Designing a minibinder against a calponin-homology domain

How can a small helical protein grip a surface that mixes greasy aromatic side chains with charged and polar ones? That is the problem posed by this site on a calponin-homology (CH) domain-containing protein from Bilateria. All structures and effects on binding here are computed, not measured, and reflect how a structure prediction model judges the interface.

Target sequence: MLPRAWFLNILSFLFADERDRVQKKTFTKWVNKHLINAHRHVTDLYEDLRDGHNLISLLEVLSGETLPREKGRMRFHKLQNVQIALDFLRHRQVKLVNIRNDDIADGNPKLTLGLIWTIILHFQVSSSVSVGRGVVYGRYCNIVWLQPENPSYFESGHKTGH

The first running best, an 86-residue binder: MTRRERIEEIFLSAARRLRRRGGPRARALADQLEAYFYDAFASGINLGLPLTIFQAALNSDDDDDDDDDDEEEELSDKFLELLDLL

Modelled complex:
């Protein structure tokens, strides 16, 4: 009883407000700490990831792999570059629920922050294990990403889904 | 100080800062941060949920003190240090 209500209160607190100034600054510092190794810099996190080039470079630094990229400047090329980054994460078994390449190419603040957080979790922490008890960021972050109850309760199956 | 002890100190420092800001919401978040940290850390489970709570605590929620900019920067730097320790 209390664990479920308490958990939903945590999720509500985590996603209650789109005022994200400190999160944006903190994530920008983290991104730039890694991008220095690719000789790149992000000044505005929501604008400077839109063409996909900094995102691809970030993933190259973090993974040690080389990824392809398109050099054109049309929206189609930006969408392709962002998609290359998203597909790379999916290949690594990262769940990207409700994050699309146009969300990033349009500079959507919440989804850009959610993507960077997902990257942080994957490369700094095993996101597939720990986040299974907690929160997965995605498109318009919702408090009910833990569908439909908490994970340990669902596995038991003794009174679920009737 | 060991790596484990430094990680613990950072999480507990964040919880103390939340409690100093006051209010029932900040206290509940501090209690939850500590509870999830010790549950995950003692059990050997990774720290994803405690880290998610920590990054949400970077947002000021009910205080308009303008000197919070220095405190926000310190919490941000501690969060980044924590990521380096993991």
């Amino acid at each position: 009883m209390l664990p479920r209500a308490w958990f939903l209160n945590i999720l509500s607190f985590l996603f209650a407000d789109e005022r994200d100034r400190v999160q944006k600054k903190t994530f920008t510092k983290w991104v730039n700490k890694h991008l220095i190794n690719a000789h790149r810099h992000v000044t505005d996190l929501y604008e400077d990831l839109r063409d996909g080039h900094n995102l691809i470079s970030l993933l190259e630094v973090l993974s040690g792999e080389t990824l392809p990229r398109e050099k054109g400047r049309m929206r189609f090329h930006k969408l392709q570059n962002v998609q290359i980054a998203l597909d790379f994460l999916r290949h690594r078994q990262v769940k990207l629920v409700n994050i699309r390449n146009d969300d990033i190419a349009d500079g959507n603040p919440k989804l850009t922050l959610g993507l960077i957080w997902t990257i942080i979790l994957h490369f700094q922490v095993s996101s597939s294990v720990s986040v299974g008890r907690g929160v997965v960021y995605g498109r318009y972050c919702n408090i009910v990403w833990l569908q439909p109850e908490n994970p340990s309760y669902f596995e038991s199956g003794h009174k679920t889904g009737h | 100080m060991t790596r484990r002890e430094r990680i613990e100190e950072i999480f507990l420092s964040a919880a103390r800062r939340l409690r100093r800001r006051g209010g029932p919401r900040a206290r509940a978040l501090a209690d939850q941060l500590e509870a999830y940290f010790y549950d995950a850390f003692a059990s050997g489970i990774n720290l994803g949920l405690p880290l998610t709570i920590f990054q949400a605590a970077l947002n000021s929620d009910d205080d308009d003190d303008d000197d919070d900019d220095d405190e926000e920067e310190e919490l941000s730097d501690k969060f980044l240090e924590l990521l380096d320790l993991l």

Every edit is made to the binder, and each mutant is built on the running best and compared with it.

1. Will the target be bound less tightly after Gln32Glu/Gly48His/Thr52Val/Leu83Ser? Result: Yes, far less tightly, by prediction. In the running best, Gln32 hydrogen-bonds to target Trp6, Leu83 rests against target Trp30, Ile120 and Gln124, and positions 48 and 52 only graze the surface. The mutant cannot be placed reliably. Trading greasy leucine for small, polar serine may hurt, but no edit is isolated.

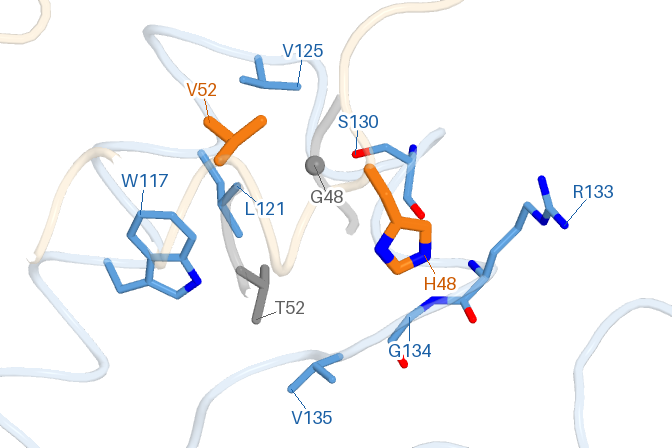
Thr52Val and Gly48His overlaid on the earlier pose near target Trp117, Leu121 and Val125, with old side chains gray, new ones orange and target residues blue. Dashes in these pictures mark polar contacts in a single prediction; only those that persist from model to model count as bonds in the text.

2. Is Leu51Val bad news for binding? Result: No, the predicted news is neutral, and Leu51 stays. In the binder's third helix, both side chains lean on target Trp117. The pose shifts and binder Thr52 also settles against that ring, perhaps compensating for the shorter valine.

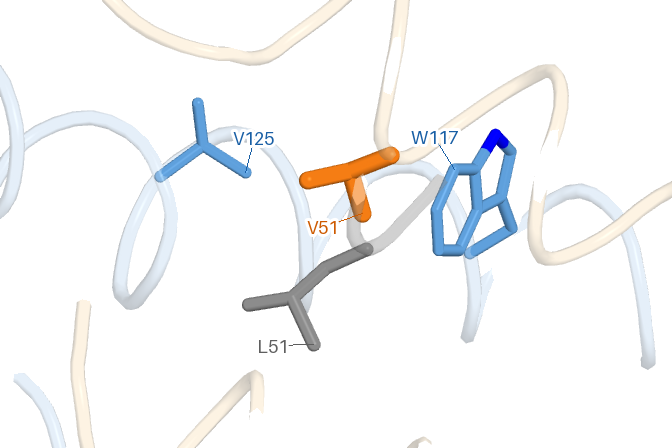
Leu51Val beside target Trp117 and Val125.

3. In the model, does Arg25Ile/Glu73Gly/Asp77Leu/Leu83Phe tighten or loosen the complex? Result: It loosens it greatly, leaving no dependable arrangement. The edits remove Arg25 from target Phe13 and the acids that pair with target Lys25 and Lys29, while adding bulk beside target Trp30. Glycine may also weaken the binder's fourth helix. Any of these could be responsible.

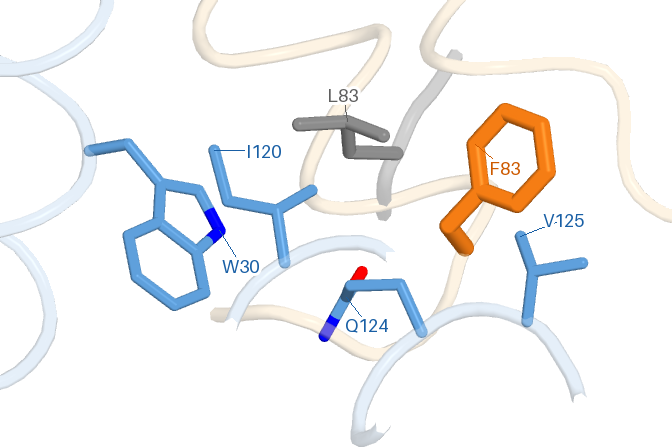
Leu83Phe overlaid on the earlier pose near target Trp30, Ile120 and Gln124.

4. Is Leu29Val/Ser76Thr/Phe79Ser/Leu86Pro an upgrade over the running best? Result: No, it is a steep predicted downgrade. Beforehand, Leu29 touches target Phe13, Ser76 hydrogen-bonds to target Thr26, Phe79 covers target Thr26 and Trp117, and Leu86 makes little contact. The mutant's placement is uncertain. The missing aromatic ring is a plausible but unproven cause.

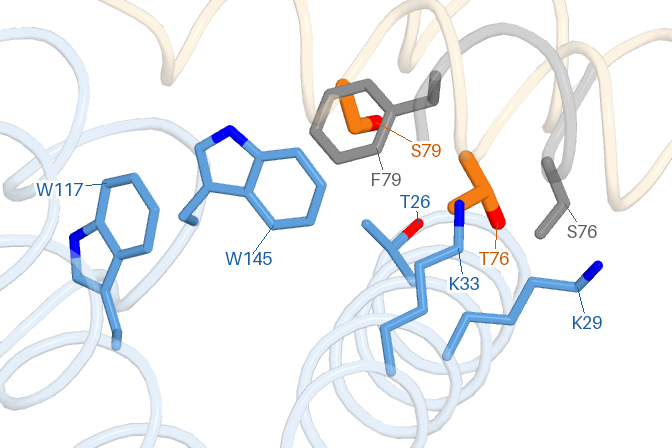
Ser76Thr and Phe79Ser near target Thr26, Lys29 and Trp117.

5. Suppose Ile53Val/Asn59Asp were introduced. What would happen to binding? Result: It would probably weaken sharply. Ile53 only brushes target Ile10, while Asn59, in a binder loop, lies against target Gln23. The mutant finds no trustworthy fit, and these modest contacts do not explain why.

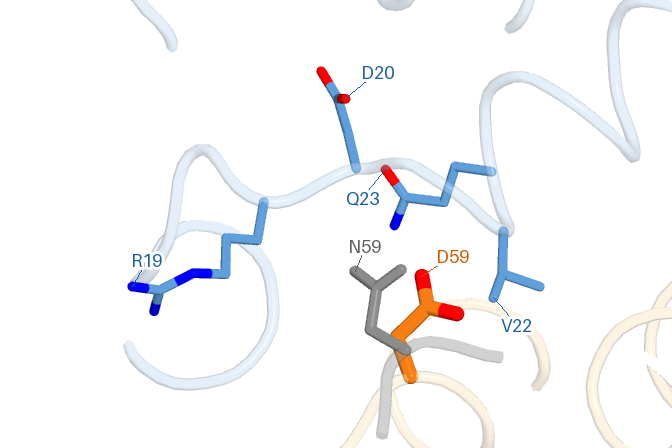
Asn59Asp overlaid on the earlier pose near target Arg19, Asp20, Val22 and Gln23.

6. Will the target be held less tightly after Asn46Ser/Gly48Ile/Gln55Phe/Glu72Asp? Result: No, the prediction is tighter binding, and this becomes the running best. Gln55 hydrogen-bonds to target Gln23 and touches target Phe27 and Trp117. In a shifted pose, Phe55 keeps these neighbours, adds target Phe15 and bonds to Gln23 through its backbone. A ring plausibly suits this aromatic patch, though the edits share the credit. Ile48 reaches target Tyr140, Asp72 preserves a salt bridge to target Arg21, and Ser46 makes no lasting contact. Binder Asn59 and Asp84 gain hydrogen bonds to target Arg19 and Gln124, respectively.

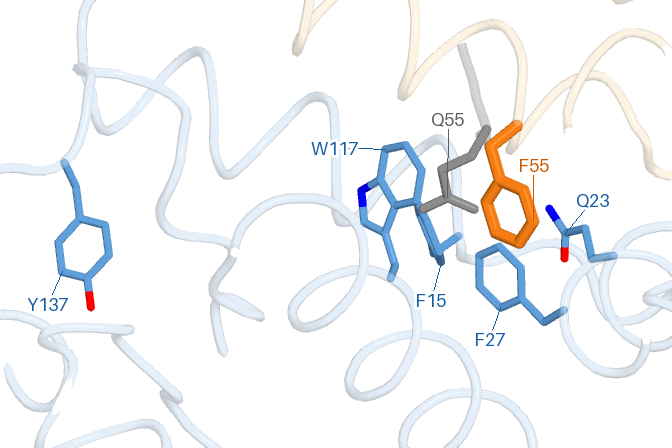
Gln55Phe among target Phe15, Gln23, Phe27 and Trp117.

7. Does Leu51Ile/Ser76Asn spell trouble for binding? Result: Yes, predicted binding suffers badly. Leu51 lies against target Trp117 and Val125, and Ser76 hydrogen-bonds to target Thr26, but the mutant has no convincing placement. Since position 51 earlier tolerated valine, the larger asparagine at 76 is a suspect, though untested alone.

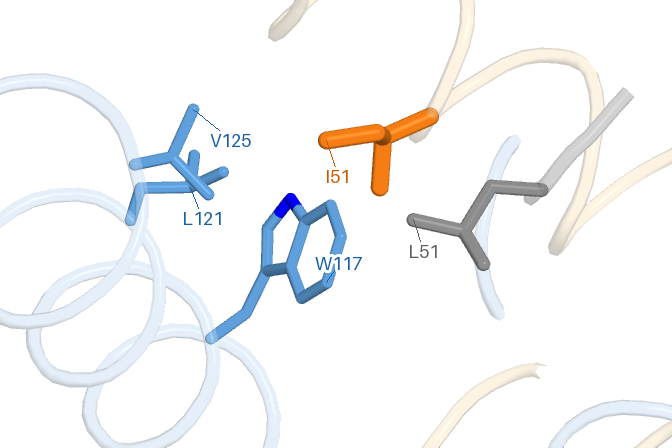
Leu51Ile near target Trp117, Leu121 and Val125.

8. Does Thr52Ile/Leu58Ile tighten or loosen the modelled complex? Result: It loosens it. Either residue at 52 only skims target Leu14 and Trp117. Leu58 fits against target Val22 and Thr26, whereas Ile58 merely grazes Val22, perhaps because it branches nearer the backbone. The pose shifts, and despite new contacts elsewhere, binder Phe55, Asn59 and Asp84 lose hydrogen bonds.

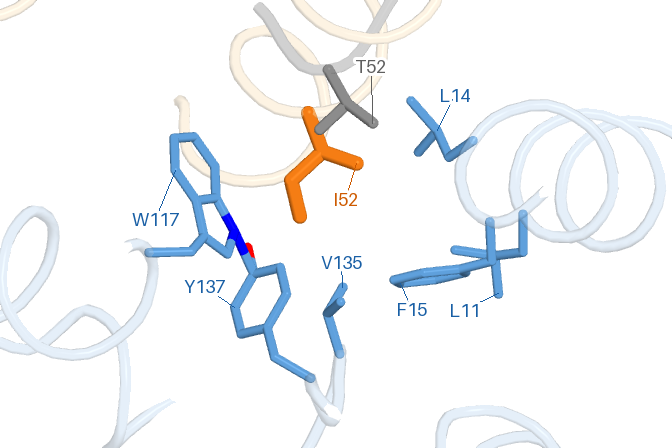
Thr52Ile near target Leu14, Phe15 and Trp117.

9. Is Asn59Asp an upgrade over the running best? Result: Yes, it is a predicted upgrade, and it is carried forward. Asn59 hydrogen-bonds to target Gln23 and the Arg19 backbone. With a shift in pose, Asp59 instead bonds to the backbone of target Arg21, Val22 and Gln23. These begin a helix, where exposed NH groups and partial positive charge should welcome a carboxylate. The same edit appears in mutant 5, so that loss may reflect Ile53Val or the earlier background.

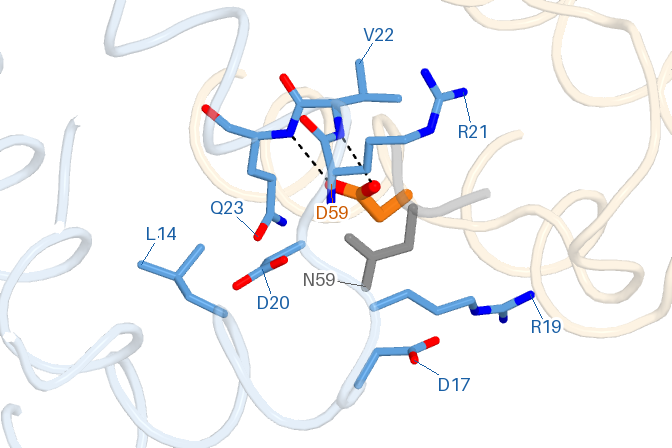
Asn59Asp beside target Arg19, Arg21, Val22 and Gln23.

10. What would happen to binding if Leu83His were introduced? Result: It would probably weaken drastically. Leu83 rests on target Ile120 and bonds through its backbone to target Gln124; with histidine, the model cannot settle on a fit. Serine and phenylalanine here also accompany large losses, suggesting a need for both leucine's shape and its greasiness, though only histidine is tested alone.

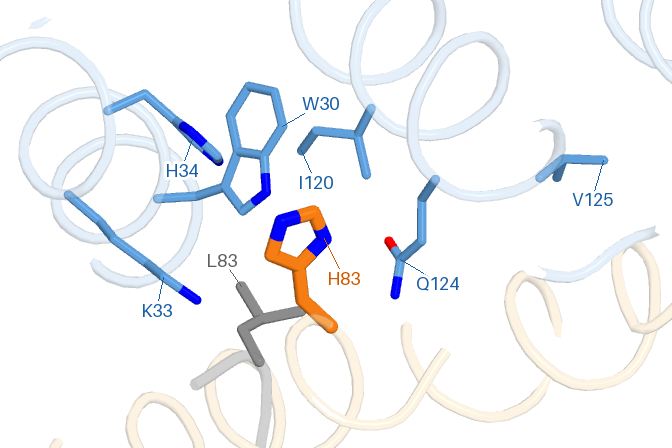
Leu83His near target Trp30, Ile120 and Gln124.

11. Will the target be bound less tightly after Tyr36Trp/Ser43Tyr/Ile48Thr/Ala56Gly? Result: Yes, much less tightly in the model, with no reliable pose. Tyr36 and Ser43 have no persistent target contact, but Ile48 now meets target Leu121 and Val125, and Ala56 meets target Leu14. Threonine and glycine offer less nonpolar surface, which may contribute.

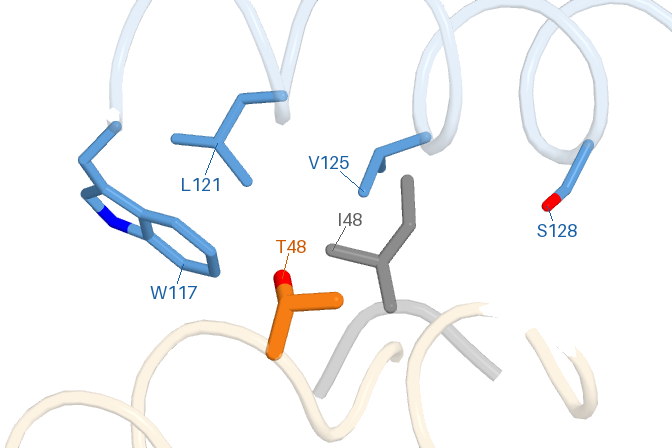
Ile48Thr near target Trp117, Leu121 and Val125.

12. Is Ile45Thr bad news for binding? Result: No, good news: predicted binding rises, and the edit is kept. Neither side chain at this loop position touches the target consistently, and binder Ile48 even loses contact with target Leu121. The contacts do not explain the gain.

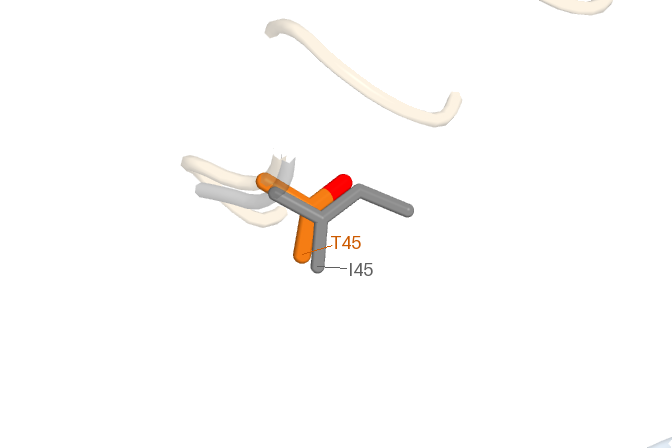
Ile45Thr, with the old binder overlaid on the new pose and no target residue close enough to draw.

13. In the computation, does Leu80Lys tighten or loosen the complex? Result: It loosens it severely. Leu80 nestles among target Thr26, Lys29 and Trp30, while the mutant has no credible placement. Lysine probably fails by bringing a charge into a greasy contact, next to a like charge on the target.

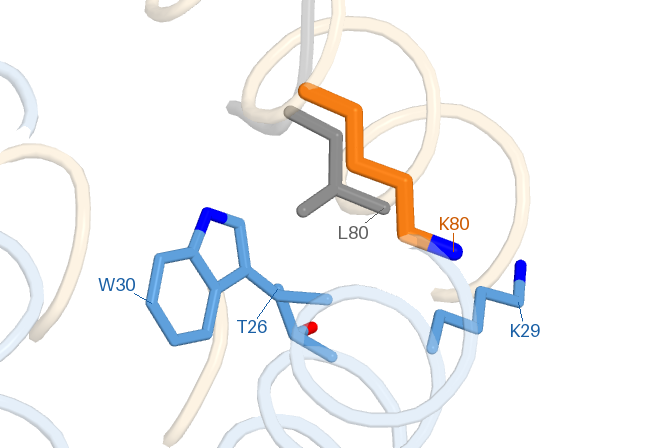
Leu80Lys overlaid on the earlier pose near target Thr26, Lys29 and Trp30.

14. Does Phe55Ala improve on the running best? Result: No, it is a predicted downgrade. Phe55 spans target Leu14, Gln23, Phe27 and Trp117, but alanine reaches only Trp117, and the backbone bond to Gln23 disappears. Contacts gained elsewhere do not make up the loss, which suggests that the ring's bulk matters.

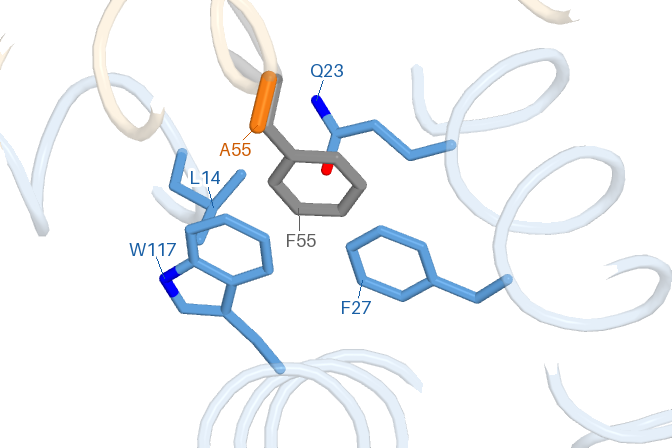
Phe55Ala among target Leu14, Gln23, Phe27 and Trp117.

15. Suppose Asp64Glu were introduced. How would binding respond? Result: Probably with little change, so Asp64 stays. The loop aspartate hardly reaches target Arg19, while the longer glutamate forms a salt bridge with it. Such a pair may gain little over contact with water.

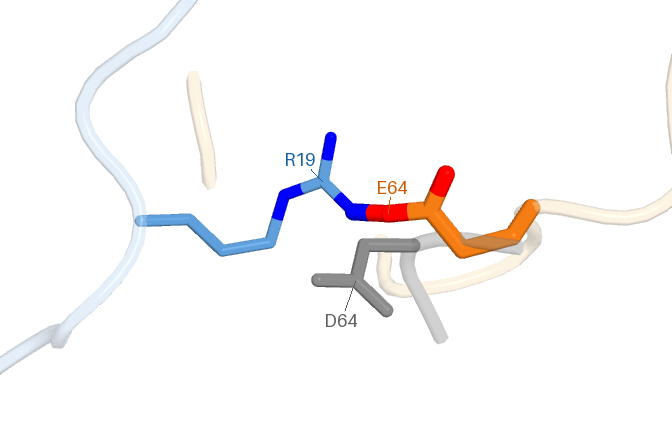
Asp64Glu beside target Arg19.

16. Will the target be held less tightly after Leu49Ala/Asp61Lys? Result: No, more tightly according to the model, and both edits are kept. Position 49 has no regular target contact before or after. Asp61 only grazes target Arg19, whereas Lys61, in a shifted pose, hydrogen-bonds to it through the backbone. The lysine also sits near the like charge of target Arg21, so the contacts leave the gain largely unexplained.

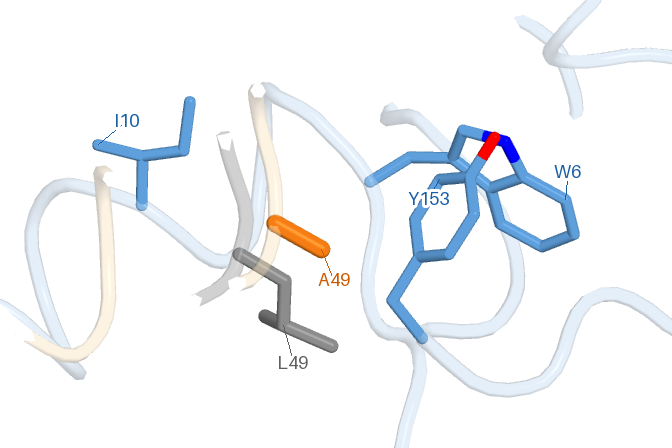
Leu49Ala near target Trp6, Ile10 and Tyr153.

Mutant 16 is the best overall, with a confidently modelled interface and predicted binding far better than at the start. It carries Ile45Thr/Asn46Ser/Gly48Ile/Leu49Ala/Gln55Phe/Asn59Asp/Asp61Lys/Glu72Asp.

Final sequence: MTRRERIEEIFLSAARRLRRRGGPRARALADQLEAYFYDAFASGTSLIAPLTIFFAALDSKDDDDDDDDDEDEELSDKFLELLDLL

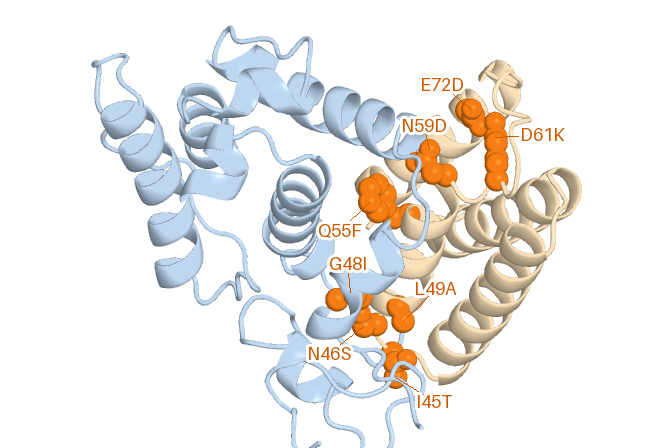
The final complex, with the target pale blue, the binder pale orange and side chains that differ from the start as orange spheres.

What does this target want? The predictions favor a nonpolar core on the binder's third and fourth helices. Single edits support phenylalanine at 55 against target Phe27 and Trp117, leucine at 80 beside target Trp30, and leucine at 83 against target Ile120. Binder Ile48, Leu58 and Phe79 extend this surface, though they are tested only in combinations, and position 51 accepts leucine or valine.

Around that core, the predictions favor aspartate at 59, facing the exposed backbone of target Arg21 to Gln23. The best design also retains Ser76 against target Thr26, and acids at 69, 72, 73, 77 and 84 facing target Arg21, Lys25, Lys29 and Lys33. The modelled outcomes argue against shrinking the ring at 55, putting charged or polar side chains at 80 or 83, and assuming that an extra salt bridge will help.